Much of the binding site on this gene transfer agent family protein, from Oceaniovalibus sp. ACAM 378, is greasy: methionines, leucines and phenylalanines, bordered by acidic side chains and loops. The chemical problem is to cover that oily surface without burying charges or polar groups that would rather stay in water. Our binder is a 63-residue minibinder with three helices.

Target: MANALKGEVAVTVAGKVWILLMDFNAMCAFEEETKLKVTEFMDQMENGGDLSAIHIRAFIWCMLLERQPDATKKDAGRVLSEDPDALTRALGAAFPDAEADTEEAPGEAKAAQG

Starting binder: MSLLKKLKKIIKSEKIDAPAAFELALIAYLMGLITGDEEEKEEYKEIARKFIRRAKKIFKKYQ

Predicted starting complex, target first:
Amino acid sequence: MANALKGEVAVTVAGKVWILLMDFNAMCAFEEETKLKVTEFMDQMENGGDLSAIHIRAFIWCMLLERQPDATKKDAGRVLSEDPDALTRALGAAFPDAEADTEEAPGEAKAAQG
Amino acid sequence: MSLLKKLKKIIKSEKIDAPAAFELALIAYLMGLITGDEEEKEEYKEIARKFIRRAKKIFKKYQ
Repeated sequence: MANALKGEVAVTVAGKVWILLMDFNAMCAFEEETKLKVTEFMDQMENGGDLSAIHIRAFIWCMLLERQPDATKKDAGRVLSEDPDALTRALGAAFPDAEADTEEAPGEAKAAQG
Repeated sequence: MSLLKKLKKIIKSEKIDAPAAFELALIAYLMGLITGDEEEKEEYKEIARKFIRRAKKIFKKYQ
């Protein structure tokens, strides 16, 4: 059973819902903004390198653009850093089966893969 | 439950695609930077690596 998270995570911060979407357009926007290839960014993260805070914020911002085209870099800086508990709730909603005490939906009993 | 525990459960799922895995890697990495718990920092770093490997494996599959 497919989980509803297909690259979208909804985070509520200060009463506003932000949709983070990782997709090809977000990756392209990241490369254009930073001049860093996504593969180089992924390699740095895999190797335990110290990723630039500027690049991390740039990726968050690019993930906001599809659903919040008016989102700013300041919005991106706030969304994941200001309220870490909001992320926990967002991931709990996106992956309810990992909670183990809610309705069973861990990729089972729901729609097949898309 | 803590975000780290949630991420550990999610990585065991086979239902995420490469973009989702990459997104979760970025989230895990960011949390490793801002957590005040030194033990969690290392665990976030490890889980971020696992998500990145998942993303690269799935991405390669679609090549």

All structures and binding outcomes here are computed, and none has been measured. Mutations always refer to the binder, and each mutant is built from the running best and compared with it.

## Mutant 1: K9L and I16S

Could K9L with I16S give the binder a tighter hold on the target?

Result: No, the predicted hold stays similar. Leucine in helix 1 rests against target Ala98, as lysine did, while serine in the following loop gives up isoleucine's contact with target Phe95. Neither that charge nor that contact seems essential. The starting design stays.

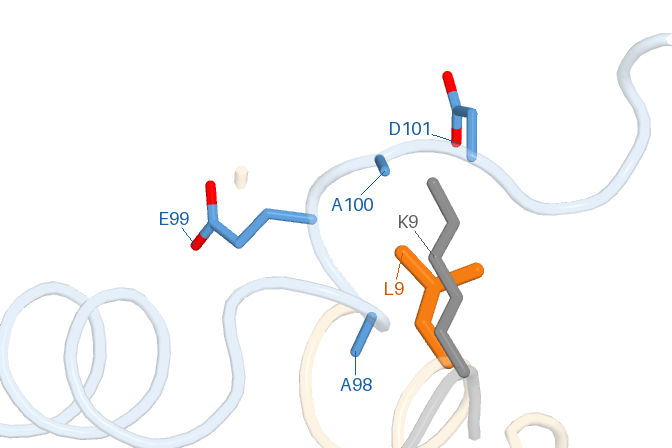
K9L beside target Ala98 and Glu99, with the old side chain gray, the new one orange and target residues blue. Only one of the repeated predictions is pictured each time, with dashes for its possible hydrogen bonds; the text goes by what most predictions agree on, which may be fewer bonds.

## Mutant 2: I27K and L30K

Where does the I27K, L30K mutant stand relative to the running best?

Result: Far behind in predicted binding. In helix 2, Ile27 covers target Leu87 and Leu30 covers target Leu80. The mutant cannot be placed reliably, plausibly because lysines would bury charge against these leucines.

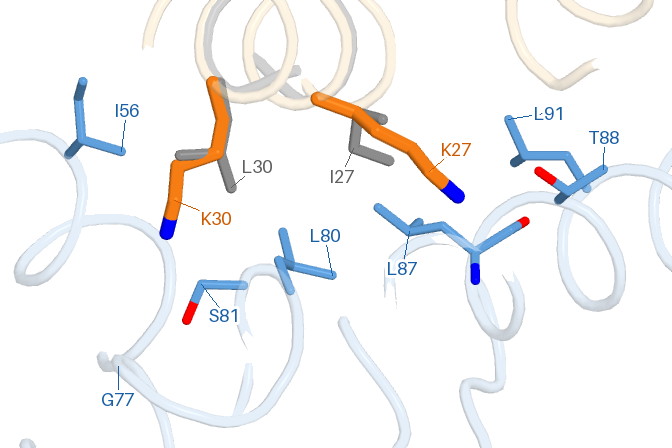
I27K and L30K laid onto the earlier design's pose, near target Leu80 and Leu87.

## Mutant 3: I34L and I52V

Do I34L and I52V push affinity up or down?

Result: Neither direction, by prediction. At the end of helix 2, Leu34 trades contact with target Ser81 for a brush against target Leu80. In helix 3, the smaller Val52 still reaches target Met42, Met45 and Glu46. The pair is tolerated but not kept.

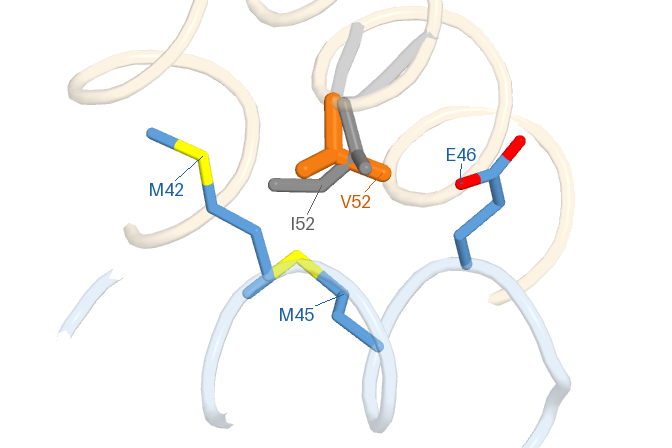
I52V beside target Met42, Met45 and Glu46.

## Mutant 4: L3F and A25N

Does the L3F, A25N mutant outperform the running best?

Result: No, it is predicted to underperform badly. Binder Leu3 nestles against target Leu87, Thr88 and Leu91, and binder Ala25 grazes target Met45. With no trustworthy model of the mutant complex, either a bulky ring at 3 or a polar amide at 25 could be responsible.

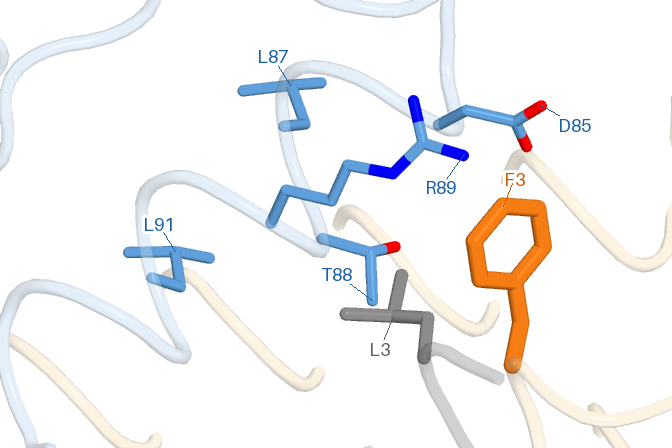
L3F near target Leu87, Thr88 and Leu91.

## Mutant 5: I10V and E23D

Which binds more strongly, the I10V, E23D mutant or the running best?

Result: The running best, in the calculation. Binder Ile10 touches target Leu91 and Phe95, and binder Glu23 lies against target Val9, Met22 and Met63. The mutant's placement is uncertain, but aspartate would keep a charge in greasy surroundings while offering less carbon to pack with.

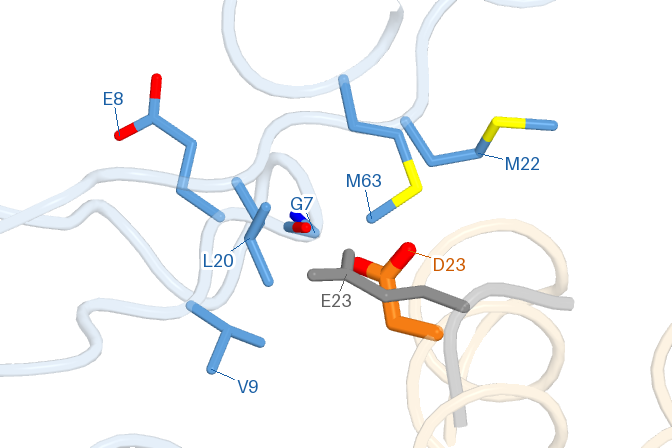
E23D near target Val9, Met22 and Met63.

## Mutant 6: E23F, L24A, Y29F and L33V

Could E23F, L24A, Y29F and L33V together tighten the hold?

Result: No, the predicted hold is looser. Binder Phe23 finds hydrophobic company in target Val9, Leu20, Met63 and Leu91, but Ala24 loses target Phe95 and Val33 leaves target Ile56. Phe29 lacks the hydroxyl with which tyrosine hydrogen-bonded to the target backbone at Gly49 and Leu51. These losses may outweigh anything the new ring offers.

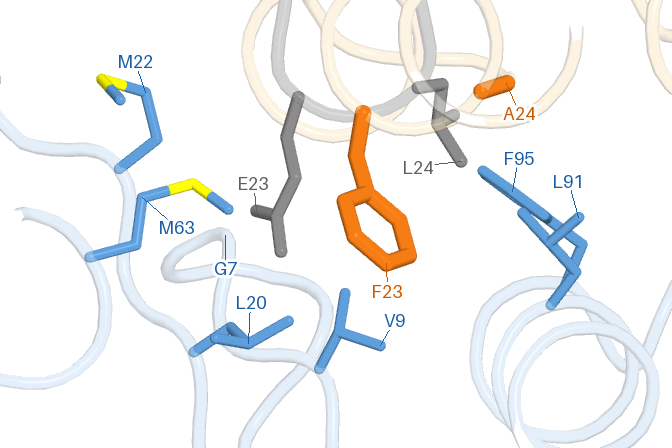
E23F and L24A among target Val9, Leu20, Met63, Leu91 and Phe95.

## Mutant 7: P19N and E23M

Where do P19N and E23M leave the binder relative to the running best?

Result: Ahead in predicted binding, and both carry forward. Binder Asn19 touches target Met22, as proline did. Met23 keeps glutamate's neighbors and adds target Gly7, while the binder's loop meets target Leu5 through Lys15 and a backbone hydrogen bond from Asp17. A flexible, uncharged chain probably suits this oily spot, though the two mutations share the credit.

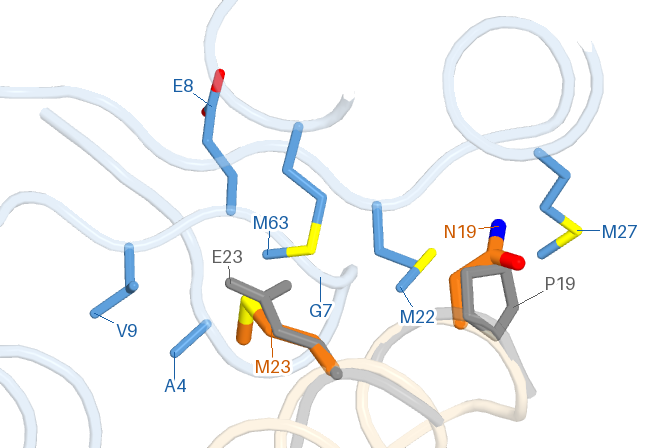
E23M and P19N near target Gly7, Val9, Met22 and Met63.

## Mutant 8: M1P and L30A

Do M1P and L30A move affinity up or down?

Result: Up, by prediction, so both are kept. Binder Pro1 drops methionine's faint contact with target Thr88. Ala30 retains target Leu80 but releases target Ile56, which binder Leu33 picks up, while binder Ile34 also reaches Leu80. A smaller nonpolar side chain may let its neighbors settle closer.

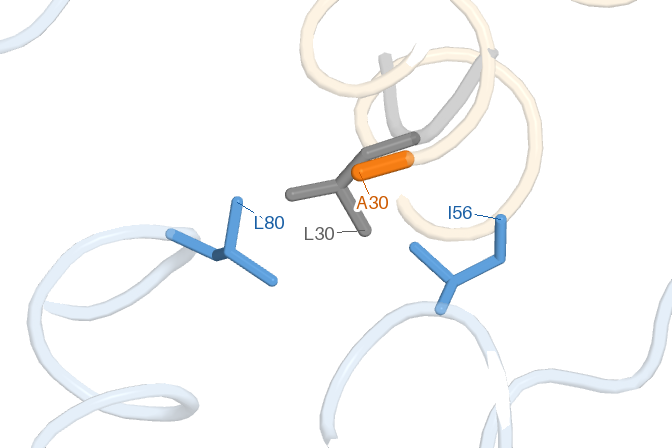
L30A beside target Ile56 and Leu80.

## Mutant 9: I52H and K56N

Is it fair to say that I52H with K56N beats the running best?

Result: No, predicted binding is far weaker. Binder Ile52 sits against target Met42 and Met45, and binder Lys56 forms salt bridges with target Asp43 and Glu46. No dependable pose emerges, but histidine is more polar than isoleucine or the tolerated valine, and neutral asparagine cannot form those bridges.

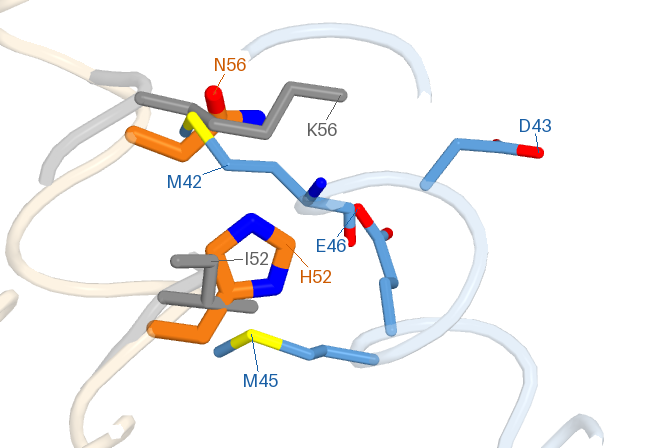
I52H and K56N near target Met42, Asp43, Met45 and Glu46.

## Mutant 10: S2N and L24I

Rank S2N with L24I against the running best: which binds more strongly?

Result: The running best is predicted to be stronger. Binder Asn2 skims target Thr88, just as serine did. Ile24 keeps target Phe95 but loses target Leu91, as does binder Leu7. Branching nearer the backbone may disturb the fit, despite new contacts elsewhere.

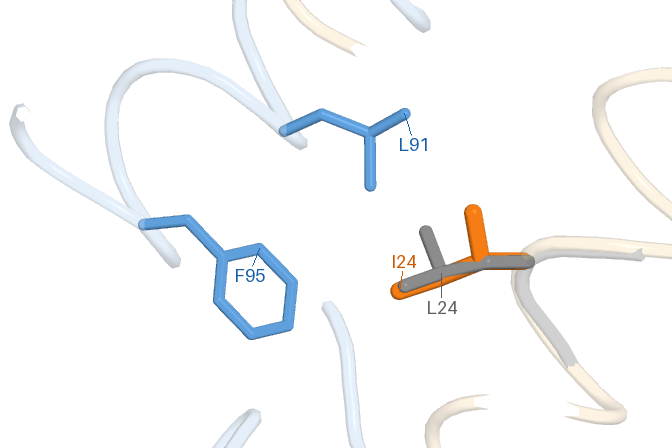
L24I beside target Leu91 and Phe95.

## Mutant 11: I10F and M23Y

Could I10F and M23Y strengthen the binder's grip?

Result: No, the modelled grip is much looser. Binder Phe10 extends to target Ala98 and Glu99, and Tyr23 adds hydrogen bonds to the target backbone at Gly7 and Met22. Meanwhile binder Phe22 loses target Met27 and Val38. The rings may disturb nearby packing, and new contacts alone evidently guarantee nothing.

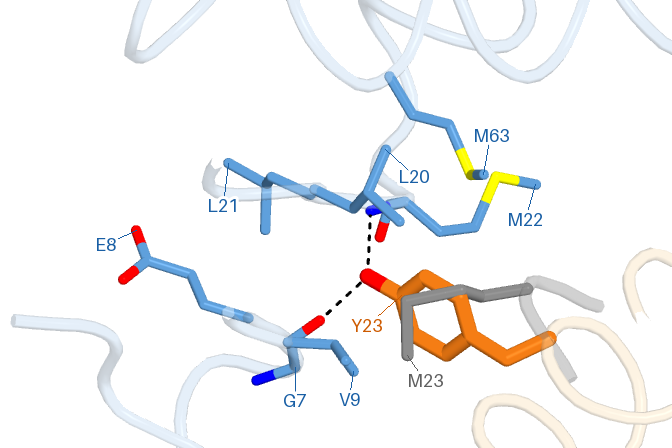
M23Y among target Gly7, Val9, Leu21, Met22 and Met63.

## Mutant 12: I10T and M23L

How does the I10T, M23L mutant compare with the running best?

Result: Level in predicted binding, so neither is kept. Binder Thr10 holds target Phe95 but loses target Leu91. Leu23 covers methionine's partners plus target Leu20 and Met22, so leucine looks like a reasonable substitute, perhaps offsetting the loss.

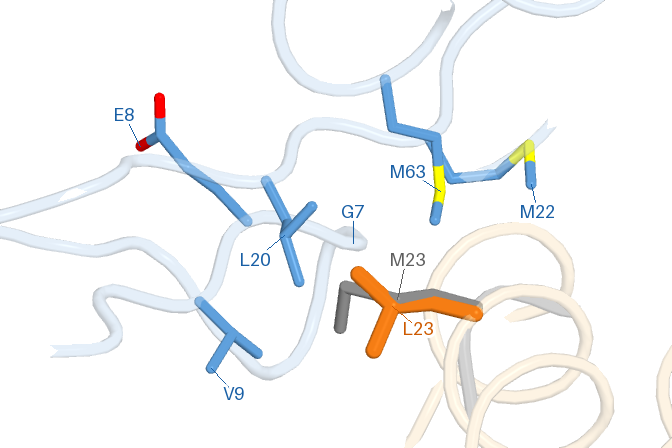
M23L among target Val9, Leu20, Met22 and Met63.

## Mutant 13: I16M and M23F

Which way do I16M and M23F push affinity?

Result: Neither way, the prediction suggests, and the running best stands. Binder Met16 lets go of target Phe95, which binder Ala20 now touches. Phe23 leaves target Gly7 but reaches target Leu20, Met22 and Leu91. A ring can apparently fit here, which points toward the accompanying mutations in mutant 6.

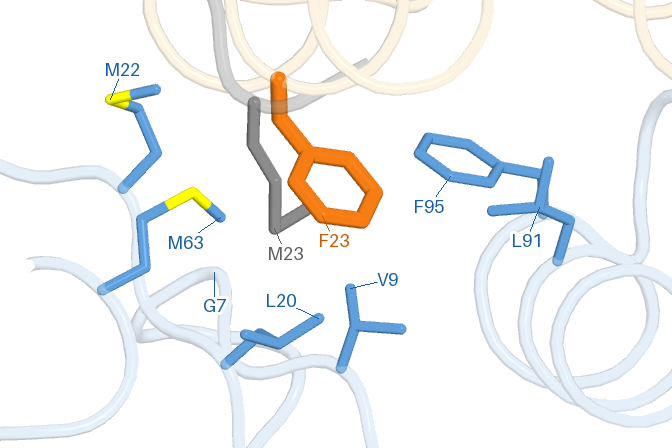
M23F among target Val9, Leu20, Met22, Met63 and Leu91.

## Mutant 14: K6R, L7V, K9R and R49L

Does combining K6R, L7V, K9R and R49L outperform the running best?

Result: No, it falls far short in predicted binding. Binder Arg6 swaps lysine's salt bridge with target Glu99 for one with target Asp85, close to the like-charged target Arg89. Arg9 loses its target contacts, and binder Val7 and Leu3 both leave target Leu91, while Leu49 still touches target Glu46. Helix 1 seems to have slipped off its hydrophobic seat.

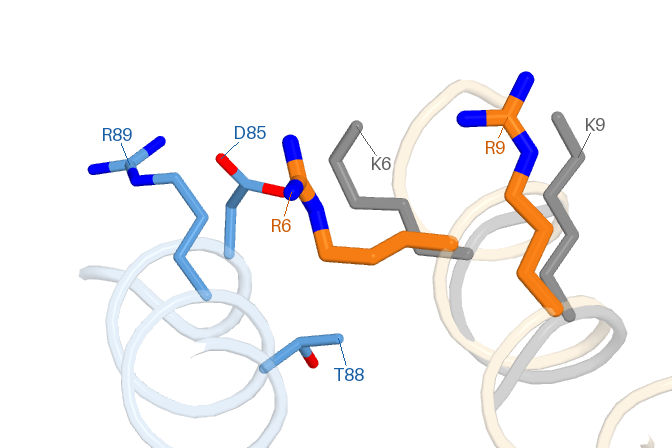
K6R and K9R with target Asp85, Thr88 and Arg89, the old binder laid onto the new pose.

## Mutant 15: F22R and M31E

Which binds more strongly, the running best or the F22R, M31E mutant?

Result: The running best, by a wide predicted margin. Binder Phe22 lay among target Met22, Met27, Val38, Met42 and Phe59, and binder Met31 against target Leu87. The binder now shifts, putting Arg22 by target Leu87 and Thr88 and Glu31 loosely near target Val38. Charges probably fit the original greasy sites poorly.

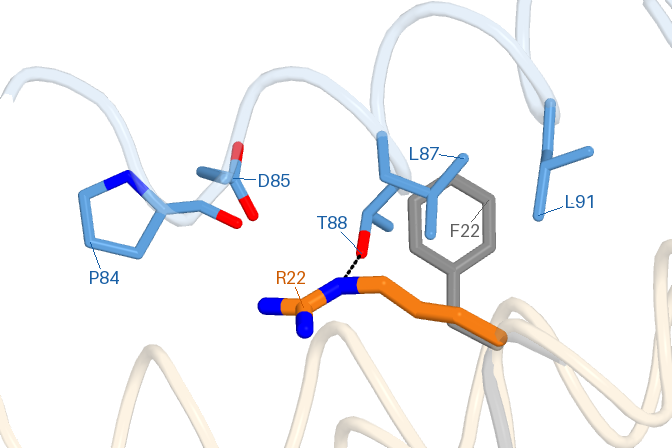
F22R near target Leu87 and Thr88, the old binder laid onto the new pose.

## Mutant 16: F22L, L26I, A28S and F59M

Could F22L, L26I, A28S and F59M give a tighter hold?

Result: Yes, the predicted hold is tighter, and all four carry forward. Binder Leu22 keeps just target Met22 and Met42, while Ile26 adds target Ile60 and Met63 to its contacts with Phe41 and Phe59. Binder Met59 moves from target Met27 to Met42, and Ser28, like alanine, makes no lasting target contact. Slimmer side chains may seat helix 2 better, letting binder Asn19 hydrogen-bond to the backbone of target Met22.

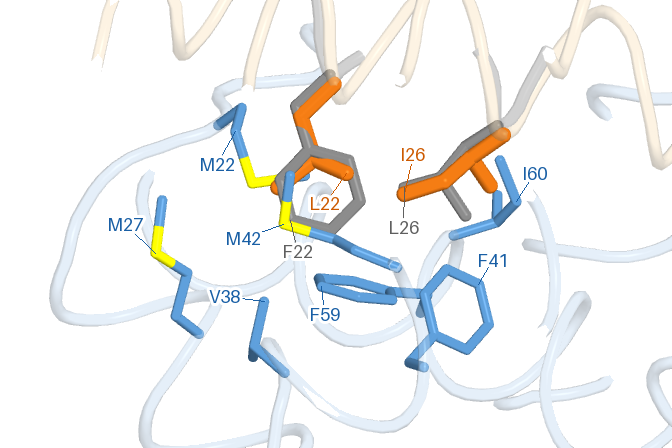
L26I and F22L among target Met22, Phe41, Met42, Phe59 and Ile60.

## Mutant 17: K6L and L24Y

Where does the K6L, L24Y mutant stand against the running best?

Result: Ahead in predicted binding, and both are kept. Binder Leu6 gives up the salt bridge to target Glu99 but spreads across target Thr88, Leu91, Gly92, Ala98 and Glu99. Tyr24 keeps target Phe95, trades Leu91 for Val9, and hydrogen-bonds to the backbone of target Ala4. Either broader packing or that polar anchor could explain the gain.

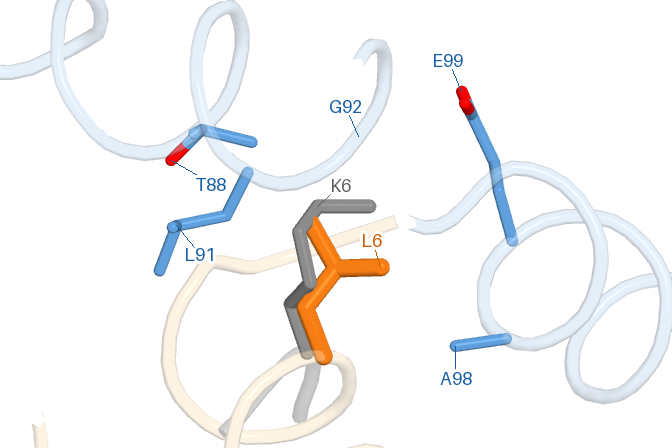
K6L beside target Thr88, Leu91, Gly92, Ala98 and Glu99.

## Mutant 18: L6F and Y24L

Do L6F and Y24L push affinity up or down?

Result: Down, by prediction, so neither is kept. Binder Phe6 gains target Thr102 but loses Thr88. Leu24 returns to target Leu91, surrendering target Val9 and the hydrogen bond to Ala4. This fits a useful role for tyrosine, though the ring at 6 may also contribute.

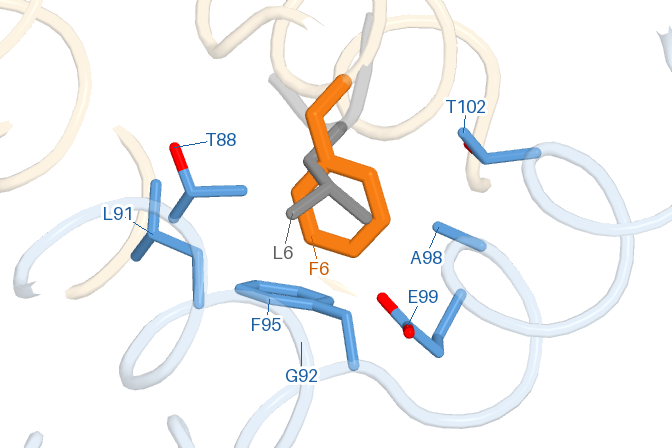
L6F near target Leu91, Gly92, Ala98, Glu99 and Thr102.

## What this target wants

Mutant 17 is the overall best, with a confidently modelled interface and far better predicted binding than the start. It carries M1P, K6L, P19N, F22L, E23M, L24Y, L26I, A28S, L30A and F59M.

Final binder: PSLLKLLKKIIKSEKIDANAALMYAIISYAMGLITGDEEEKEEYKEIARKFIRRAKKIMKKYQ

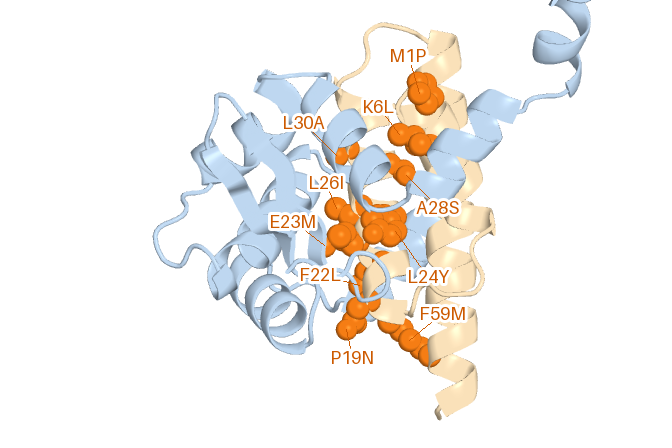
The whole final complex, target pale blue and binder pale orange, with side chains that differ from the start as orange spheres.

Mutations always came in groups, so single-position preferences are inferences. The predictions favor a hydrophobic core on helix 2: leucine at 22, methionine or a similar nonpolar residue at 23, isoleucine at 26 and 27, a small alanine at 30 and methionine at 31. On helix 1, they favor aliphatic side chains at 3, 6, 7 and 10, around target Leu91 and Phe95.

At the edges, they favor tyrosines at 24 and 29 that hydrogen-bond to the target's loop backbone. Helix 3 does well with isoleucine or valine at 52, against target Met42 and Met45, and lysine at 56, facing target Asp43 and Glu46.

Avoid charges at binder positions 22, 23, 27, 30 and 31, and be wary of phenylalanine at 3, 6 and 10. In these predictions, a side chain's fit with its neighbors appears to matter more than its size.